# Fitting a Minibinder to a Charged Face of DUF4258

How does a small protein grip a surface where arginines and lysines crowd around isoleucines and tyrosines? Charged groups are costly to pull out of water, while their nonpolar neighbours favor burial. That is the problem posed by our target, a DUF4258 domain-containing protein from candidate division MSBL1 archaeon SCGC-AAA382C18.

Target sequence: MKIVFSDHSLERLKQRNISRRKIREILKNPDETRNGKYGRKIAHRYENDKLIRIIYIKKGENRYVIITAYKTDPDRYGDKKWK

Starting binder, a helical design of 73 residues: NNLAALLADEGQTPEEQADEELAMMIYTAHQILEALRSGKASRREIMKLFRAFMRHYRHYRAALRLIRKEAQQ

All structures and outcomes here are computed predictions about the interface, not measurements. Each candidate is made from, and compared with, the best design so far, called the template. Mutations are always in the binder, and target residues are labelled as such.

## Helix 2 and the loop before it

Binder E20, in helix 2, forms a salt bridge with target R40 and rests against target I55. Does E20D make a better, worse or equivalent binder?

Result: A far worse binder, by prediction. No reliable pose emerges. Aspartate keeps the charge but is one carbon shorter, so reach may matter.

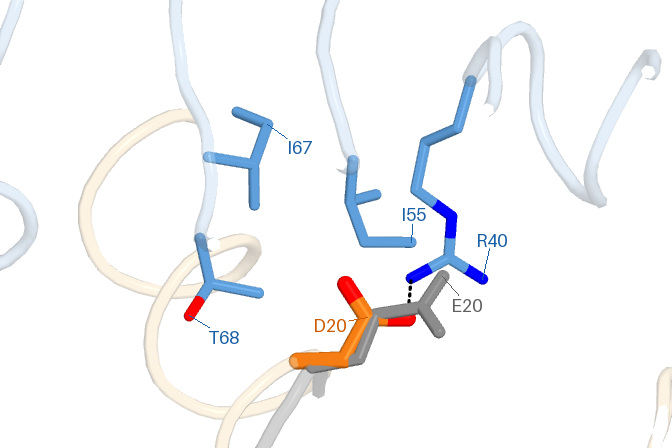
E20D beside target R40 and I55, with the old side chain gray, the new one orange and target residues blue. The close-ups each come from a single predicted structure, whose polar contacts are dashed; a bond that most other predictions lack is treated as absent in the text.

Binder A8 grazes target K37, D19 engages target R12, R16 and T68, A23 meets target I67, and H59 leans on target Y38. Would A8N/D19Q/A23S/H59V bind better or worse than the template?

Result: Far worse, the prediction says. The binder cannot be placed with confidence, and no single mutation can be blamed.

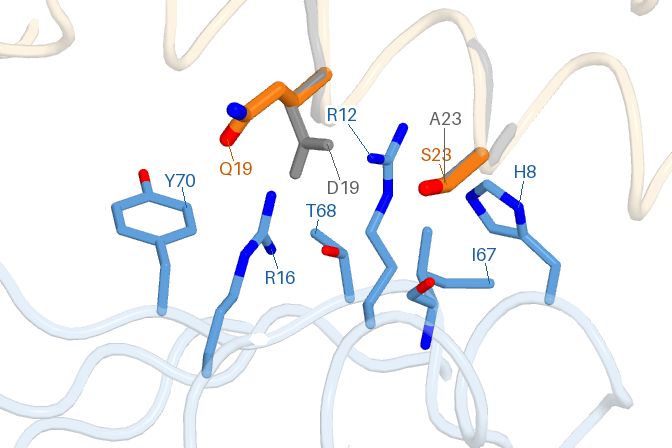
D19Q and A23S, laid onto the template's pose, near target R12, R16 and I67.

Binder L7, in helix 1, contacts target K37. How does L7I/D19T/E20Y/A23V, which also revisits those helix 2 positions, alter the interaction?

Result: The predicted interaction is greatly diminished, with no dependable pose. Removing acids that face arginines is a plausible cause, though added bulk could also contribute.

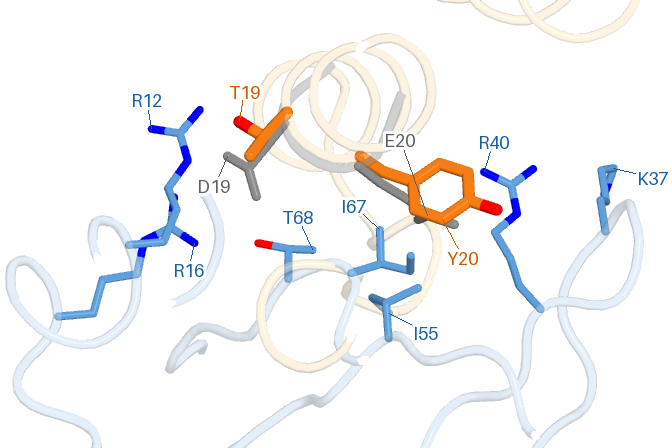
E20Y and D19T, laid onto the template's pose, near target R12, R16, R40 and I55.

In the binder's loop, E10 only brushes target R76 and Y77. After E10P, does the design bind more or less avidly?

Result: Much less avidly, the modelling suggests, and its placement is uncertain. Such light contacts do not explain this; proline may restrict the loop's shape.

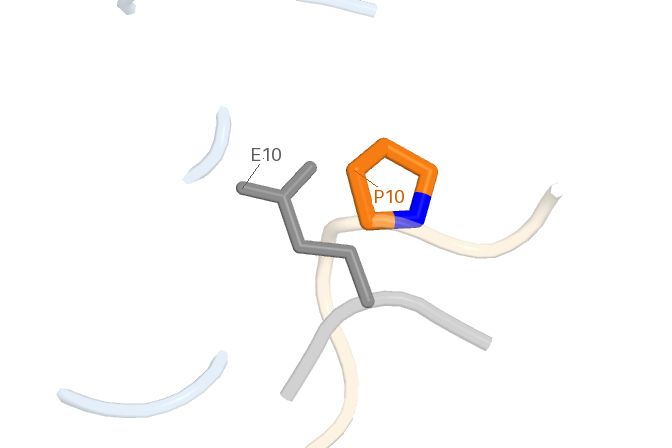
E10P, with no target residue close enough to be drawn.

Binder E10 and Q12 skim the area around target Y77. Binder E16 holds target Y70, T72, R76 and Y77, while Y27 covers target I57, V65 and I67 and hydrogen-bonds to target K59. Does E10L/Q12I/E16W/Y27W tend to improve or spoil binding?

Result: It spoils predicted binding badly, leaving no trustworthy pose. Lost polar contacts or oversized rings could be responsible.

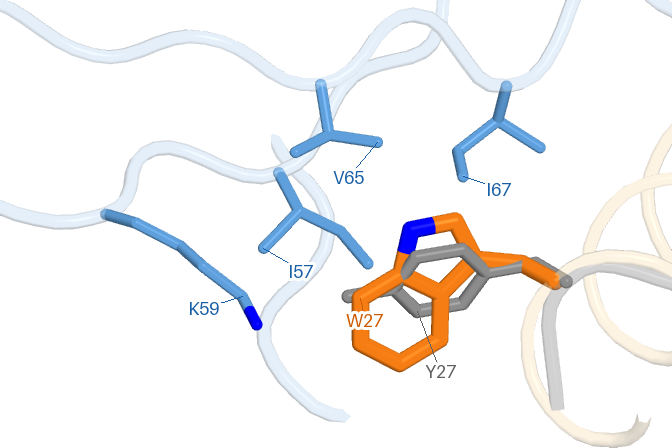
Y27W, laid onto the template's pose, against target I57, K59, V65 and I67.

Binder D9 pairs with target R53, Q12 grazes target R53, Y70 and Y77, H56 brushes target R40, and K40 has no steady partner. Is D9E/Q12E/K40R/H56M a better, worse or equivalent binder?

Result: A better binder, as computed, and the new template. Binder E9 and E12 each form salt bridges with target R40 and R53, and M56, in helix 3, settles against target Y38. The binder's own R40 makes no lasting contact. Glutamates probably suit the arginine cluster, but no mutation can be credited alone.

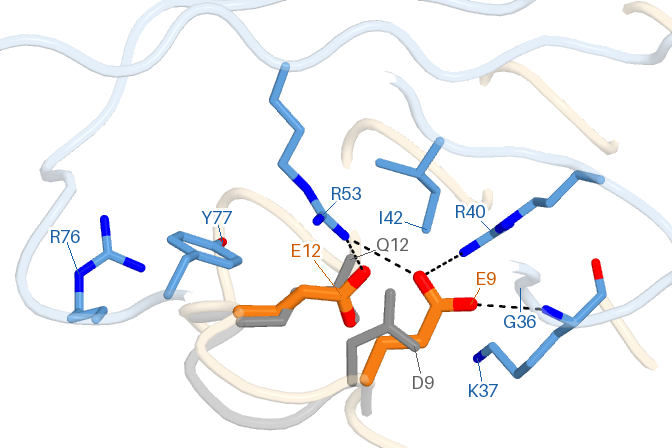
Q12E and D9E near target K37, R40 and R53.

## Along the face of helix 2

Binder Y27 lies across target I57, V65 and I67, its hydroxyl reaching target K59. Would Y27E bind better or worse than the template?

Result: Predicted binding is far worse, with no convincing pose. Even with a lysine nearby, a carboxylate is probably a poor cover for this nonpolar patch.

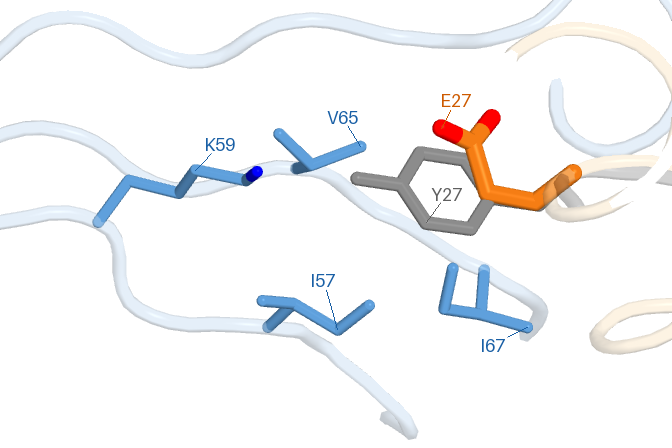
Y27E, laid onto the template's pose, by target I57, K59, V65 and I67.

Binder E20 now bridges target R40 and R53 and also contacts target I55 and Y70. How does E20D alter the interaction in this setting?

Result: The computed interaction is sharply diminished, and the pose is unresolved. The revised loop apparently cannot make up for a shorter acid here.

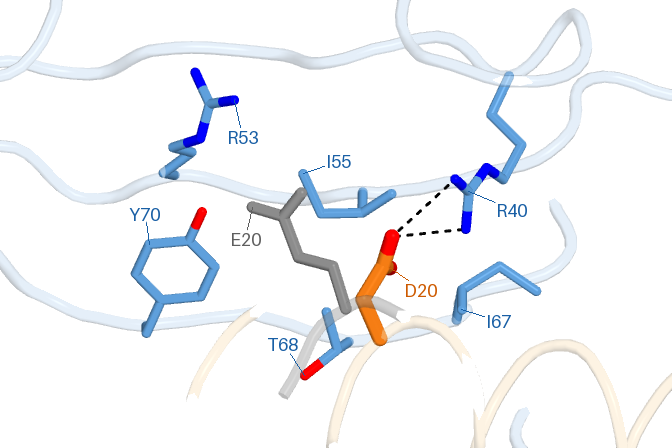
E20D among target R40, R53, I55 and Y70.

Binder A23 puts its methyl group against target I67 and T68. After A23G, is binding more or less avid?

Result: More avid, as modelled, so A23G joins the template. Glycine only skims target H8 and I67, but binder D19 gains packing with target T68, and binder L22 with target H8. Although glycine usually destabilizes helices, losing the methyl may let this one sit closer.

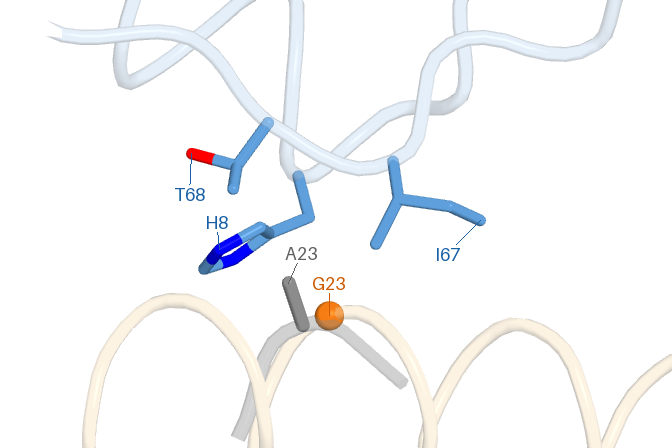
A23G facing target H8, I67 and T68.

Binder E16 rests on target Y70, hydrogen-bonds to target T72 and Y77, and pairs with target R76. Does E16R improve or spoil binding?

Result: It is expected to spoil it severely. The arginine still contacts target Y70 and T72 and reaches the backbone of target K71, but the links to target R76 and Y77 disappear. Reversing the charge beside an arginine is the likely cost.

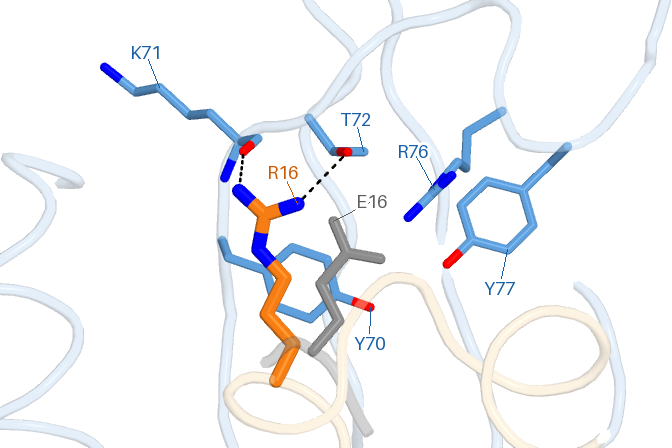
E16R near target Y70, K71, T72, R76 and Y77.

Binder D19 forms salt bridges with target R12 and R16 and hydrogen bonds with target H8 and T68. Is D19N better, worse or equivalent?

Result: A far worse predicted binder. The pose shifts, and the asparagine instead hydrogen-bonds to target R76 and Y77. Since the side chains are similar in size, the charge probably helps hold the helix in position.

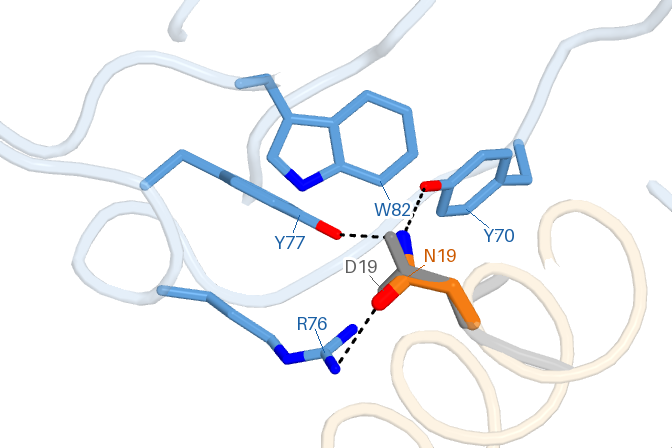
D19N near target Y70, R76, Y77 and W82, with the old binder laid onto the new pose.

## Around the loop and the target's strands

In the binder's loop, G11 makes a backbone hydrogen bond to target R76. Would G11N bind better or worse than the template?

Result: Neither; predicted binding is about the same, and glycine stays. The asparagine lies against target R76 and Y77, perhaps offsetting the lost hydrogen bond and a lost salt bridge between binder E21 and target K37.

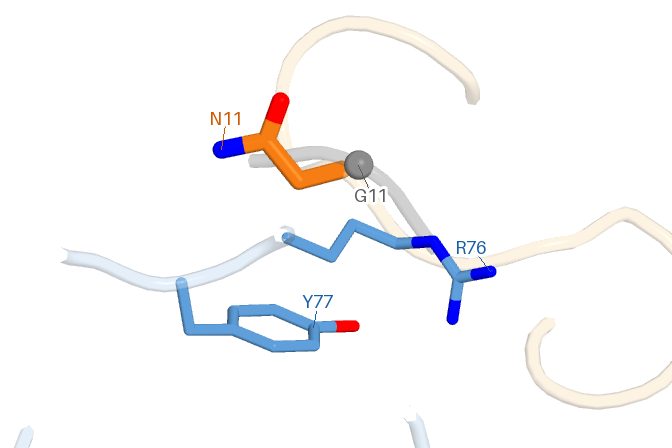
G11N beside target R76 and Y77.

Binder E12 contacts target R53 and Y77, E20 spans target R40 and R53, G23 skims target H8 and I67, and A62 lacks a steady partner. How does E12Q/E20D/G23S/A62L alter the interaction?

Result: The modelled interaction is much diminished. The serine hydrogen-bonds to target H8 and nestles against target I67 and T68, but neither binder Q12 nor D20 pairs with target R53. Those losses may outweigh the gains.

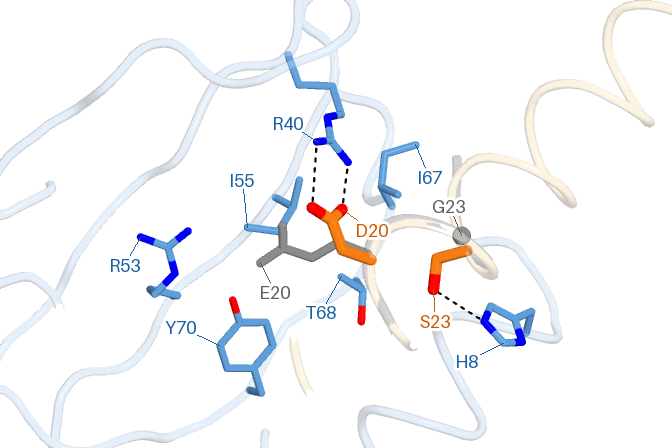
E20D and G23S with target H8, R40, R53 and I67.

Binder E12 and E20 share target R53, while E10 brushes target R76 and Y77 and A52 makes no stable contact. After E10D/E12Q/E20D/A52S, is binding more or less avid?

Result: Far less avid, the prediction suggests. Binder D20 keeps target R40, I55 and Y70, and D10 and S52 add no contacts. Positions 12 and 20 again release target R53, pointing to a shared cause.

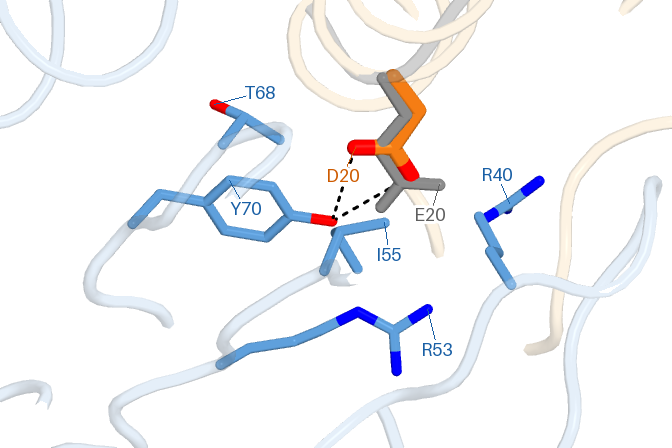
E20D near target R40, R53, I55 and Y70.

Binder E21, in helix 2, forms salt bridges with target K37 and R40. Does E21L tend to improve or spoil binding?

Result: It improves predicted binding and is carried forward. The leucine leans on target Y38, which binder R55 releases. Meanwhile, binder E9 gains a salt bridge with target K37, and binder E10 with target R53. The loop's acids may satisfy this basic region well enough that position 21 is more useful covering a ring.

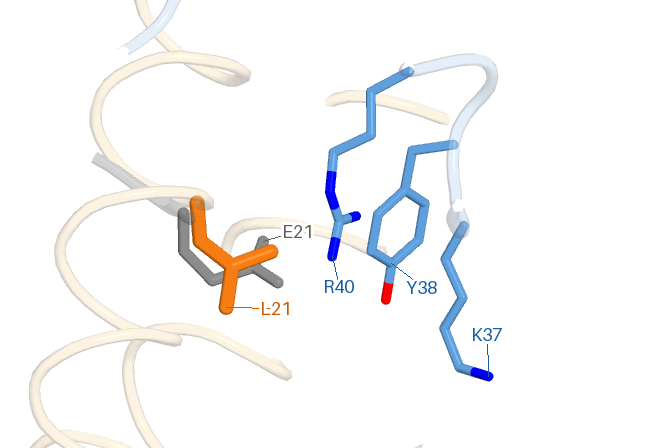
E21L among target K37, Y38 and R40.

Binder E9 now pairs with target K37, E10 with target R34 and R53, and E12 with target R40 and R53, while M56 touches target Y38. Is E9S/E10T/E12Q/M56L better, worse or equivalent?

Result: Far worse, as computed. Binder S9 and T10 have no steady partners, Q12 merely rests on target Y77, and L56 still meets target Y38, though L21 no longer does. Neutralizing the loop is the likeliest explanation.

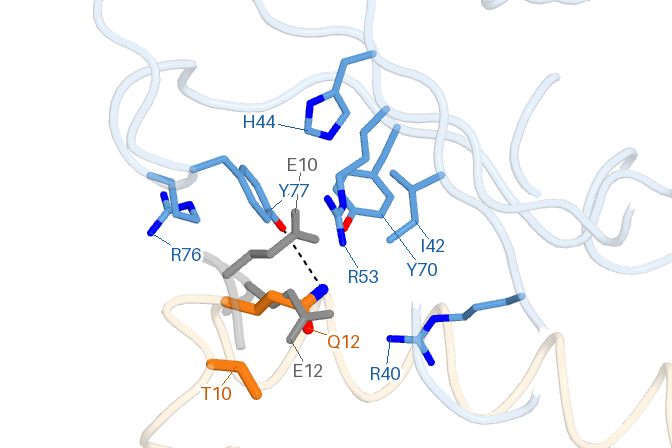
E12Q and E10T near target R40, R53 and Y77.

Binder E20 still holds target R40, R53, I55 and Y70. With leucine next door, would E20D bind better or worse than the template?

Result: Far worse, by prediction. The aspartate retains target R40 and I55 but loses target R53 and Y70. Binder E12 picks up a hydrogen bond to that tyrosine, seemingly too little to offset the shorter reach.

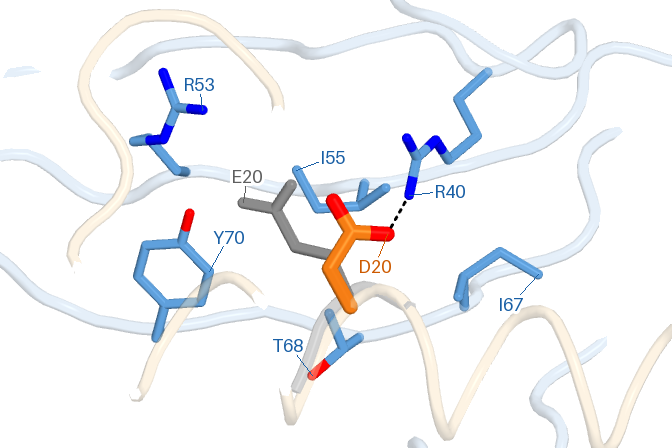
E20D facing target R40, R53, I55 and Y70.

That same binder glutamate lies between target R40 and R53. How does E20K alter the interaction?

Result: The predicted interaction is greatly diminished. Lysine still lies against target R40 and I55, but the salt bridges at this position vanish. Its positive charge sits close to target R40, which probably repels it.

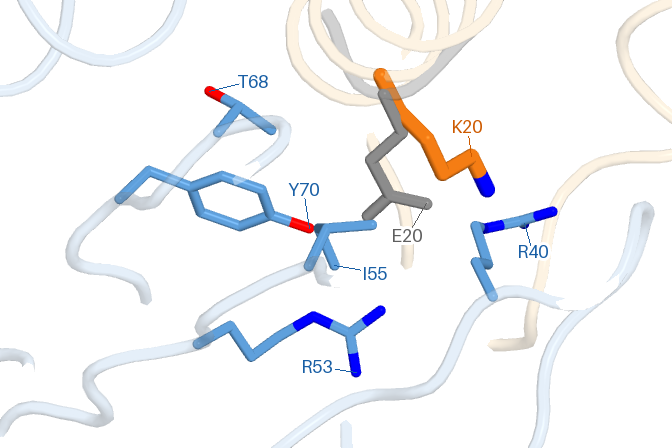
E20K beside target R40, R53 and I55.

## The whole interface

The best design carries D9E/Q12E/E21L/A23G/K40R/H56M. Its interface is confidently modelled, and it is predicted to bind far better than the starting design.

Final sequence: NNLAALLAEEGETPEEQADELLGMMIYTAHQILEALRSGRASRREIMKLFRAFMRMYRHYRAALRLIRKEAQQ

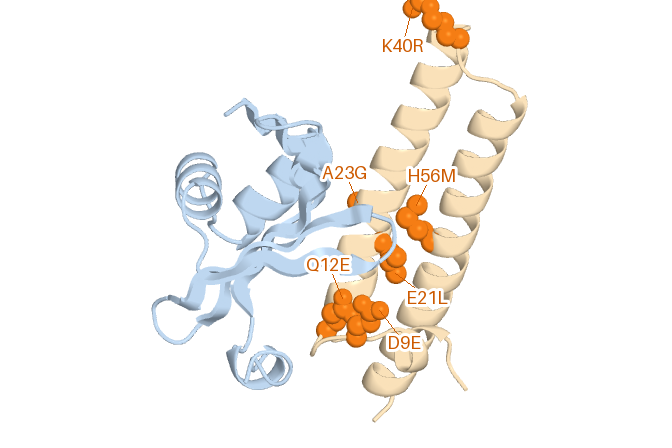
The final complex, with the target pale blue, the binder pale orange and side chains that differ from the start as orange spheres.

The predictions favor precisely placed acids on binder helix 2: E16 for target R76, D19 for target R12 and R16, and E20 for target R40 and R53. They also favor an acidic loop, with glutamates at binder positions 9, 10 and 12, although that evidence comes mostly from combined mutations.

Around those charges, they favor nonpolar cover: binder Y27 over target I57, V65 and I67, and binder L21 against target Y38, which binder M56 also touches. At binder position 23, glycine does better than alanine.

The changes they disfavor in the binder are shortening E20, neutralizing D19, reversing the charge at 16 or 20, putting an acid at 27 and putting proline at 10. Even on this basic surface, as position 21 shows, a salt bridge can be worth trading for packing.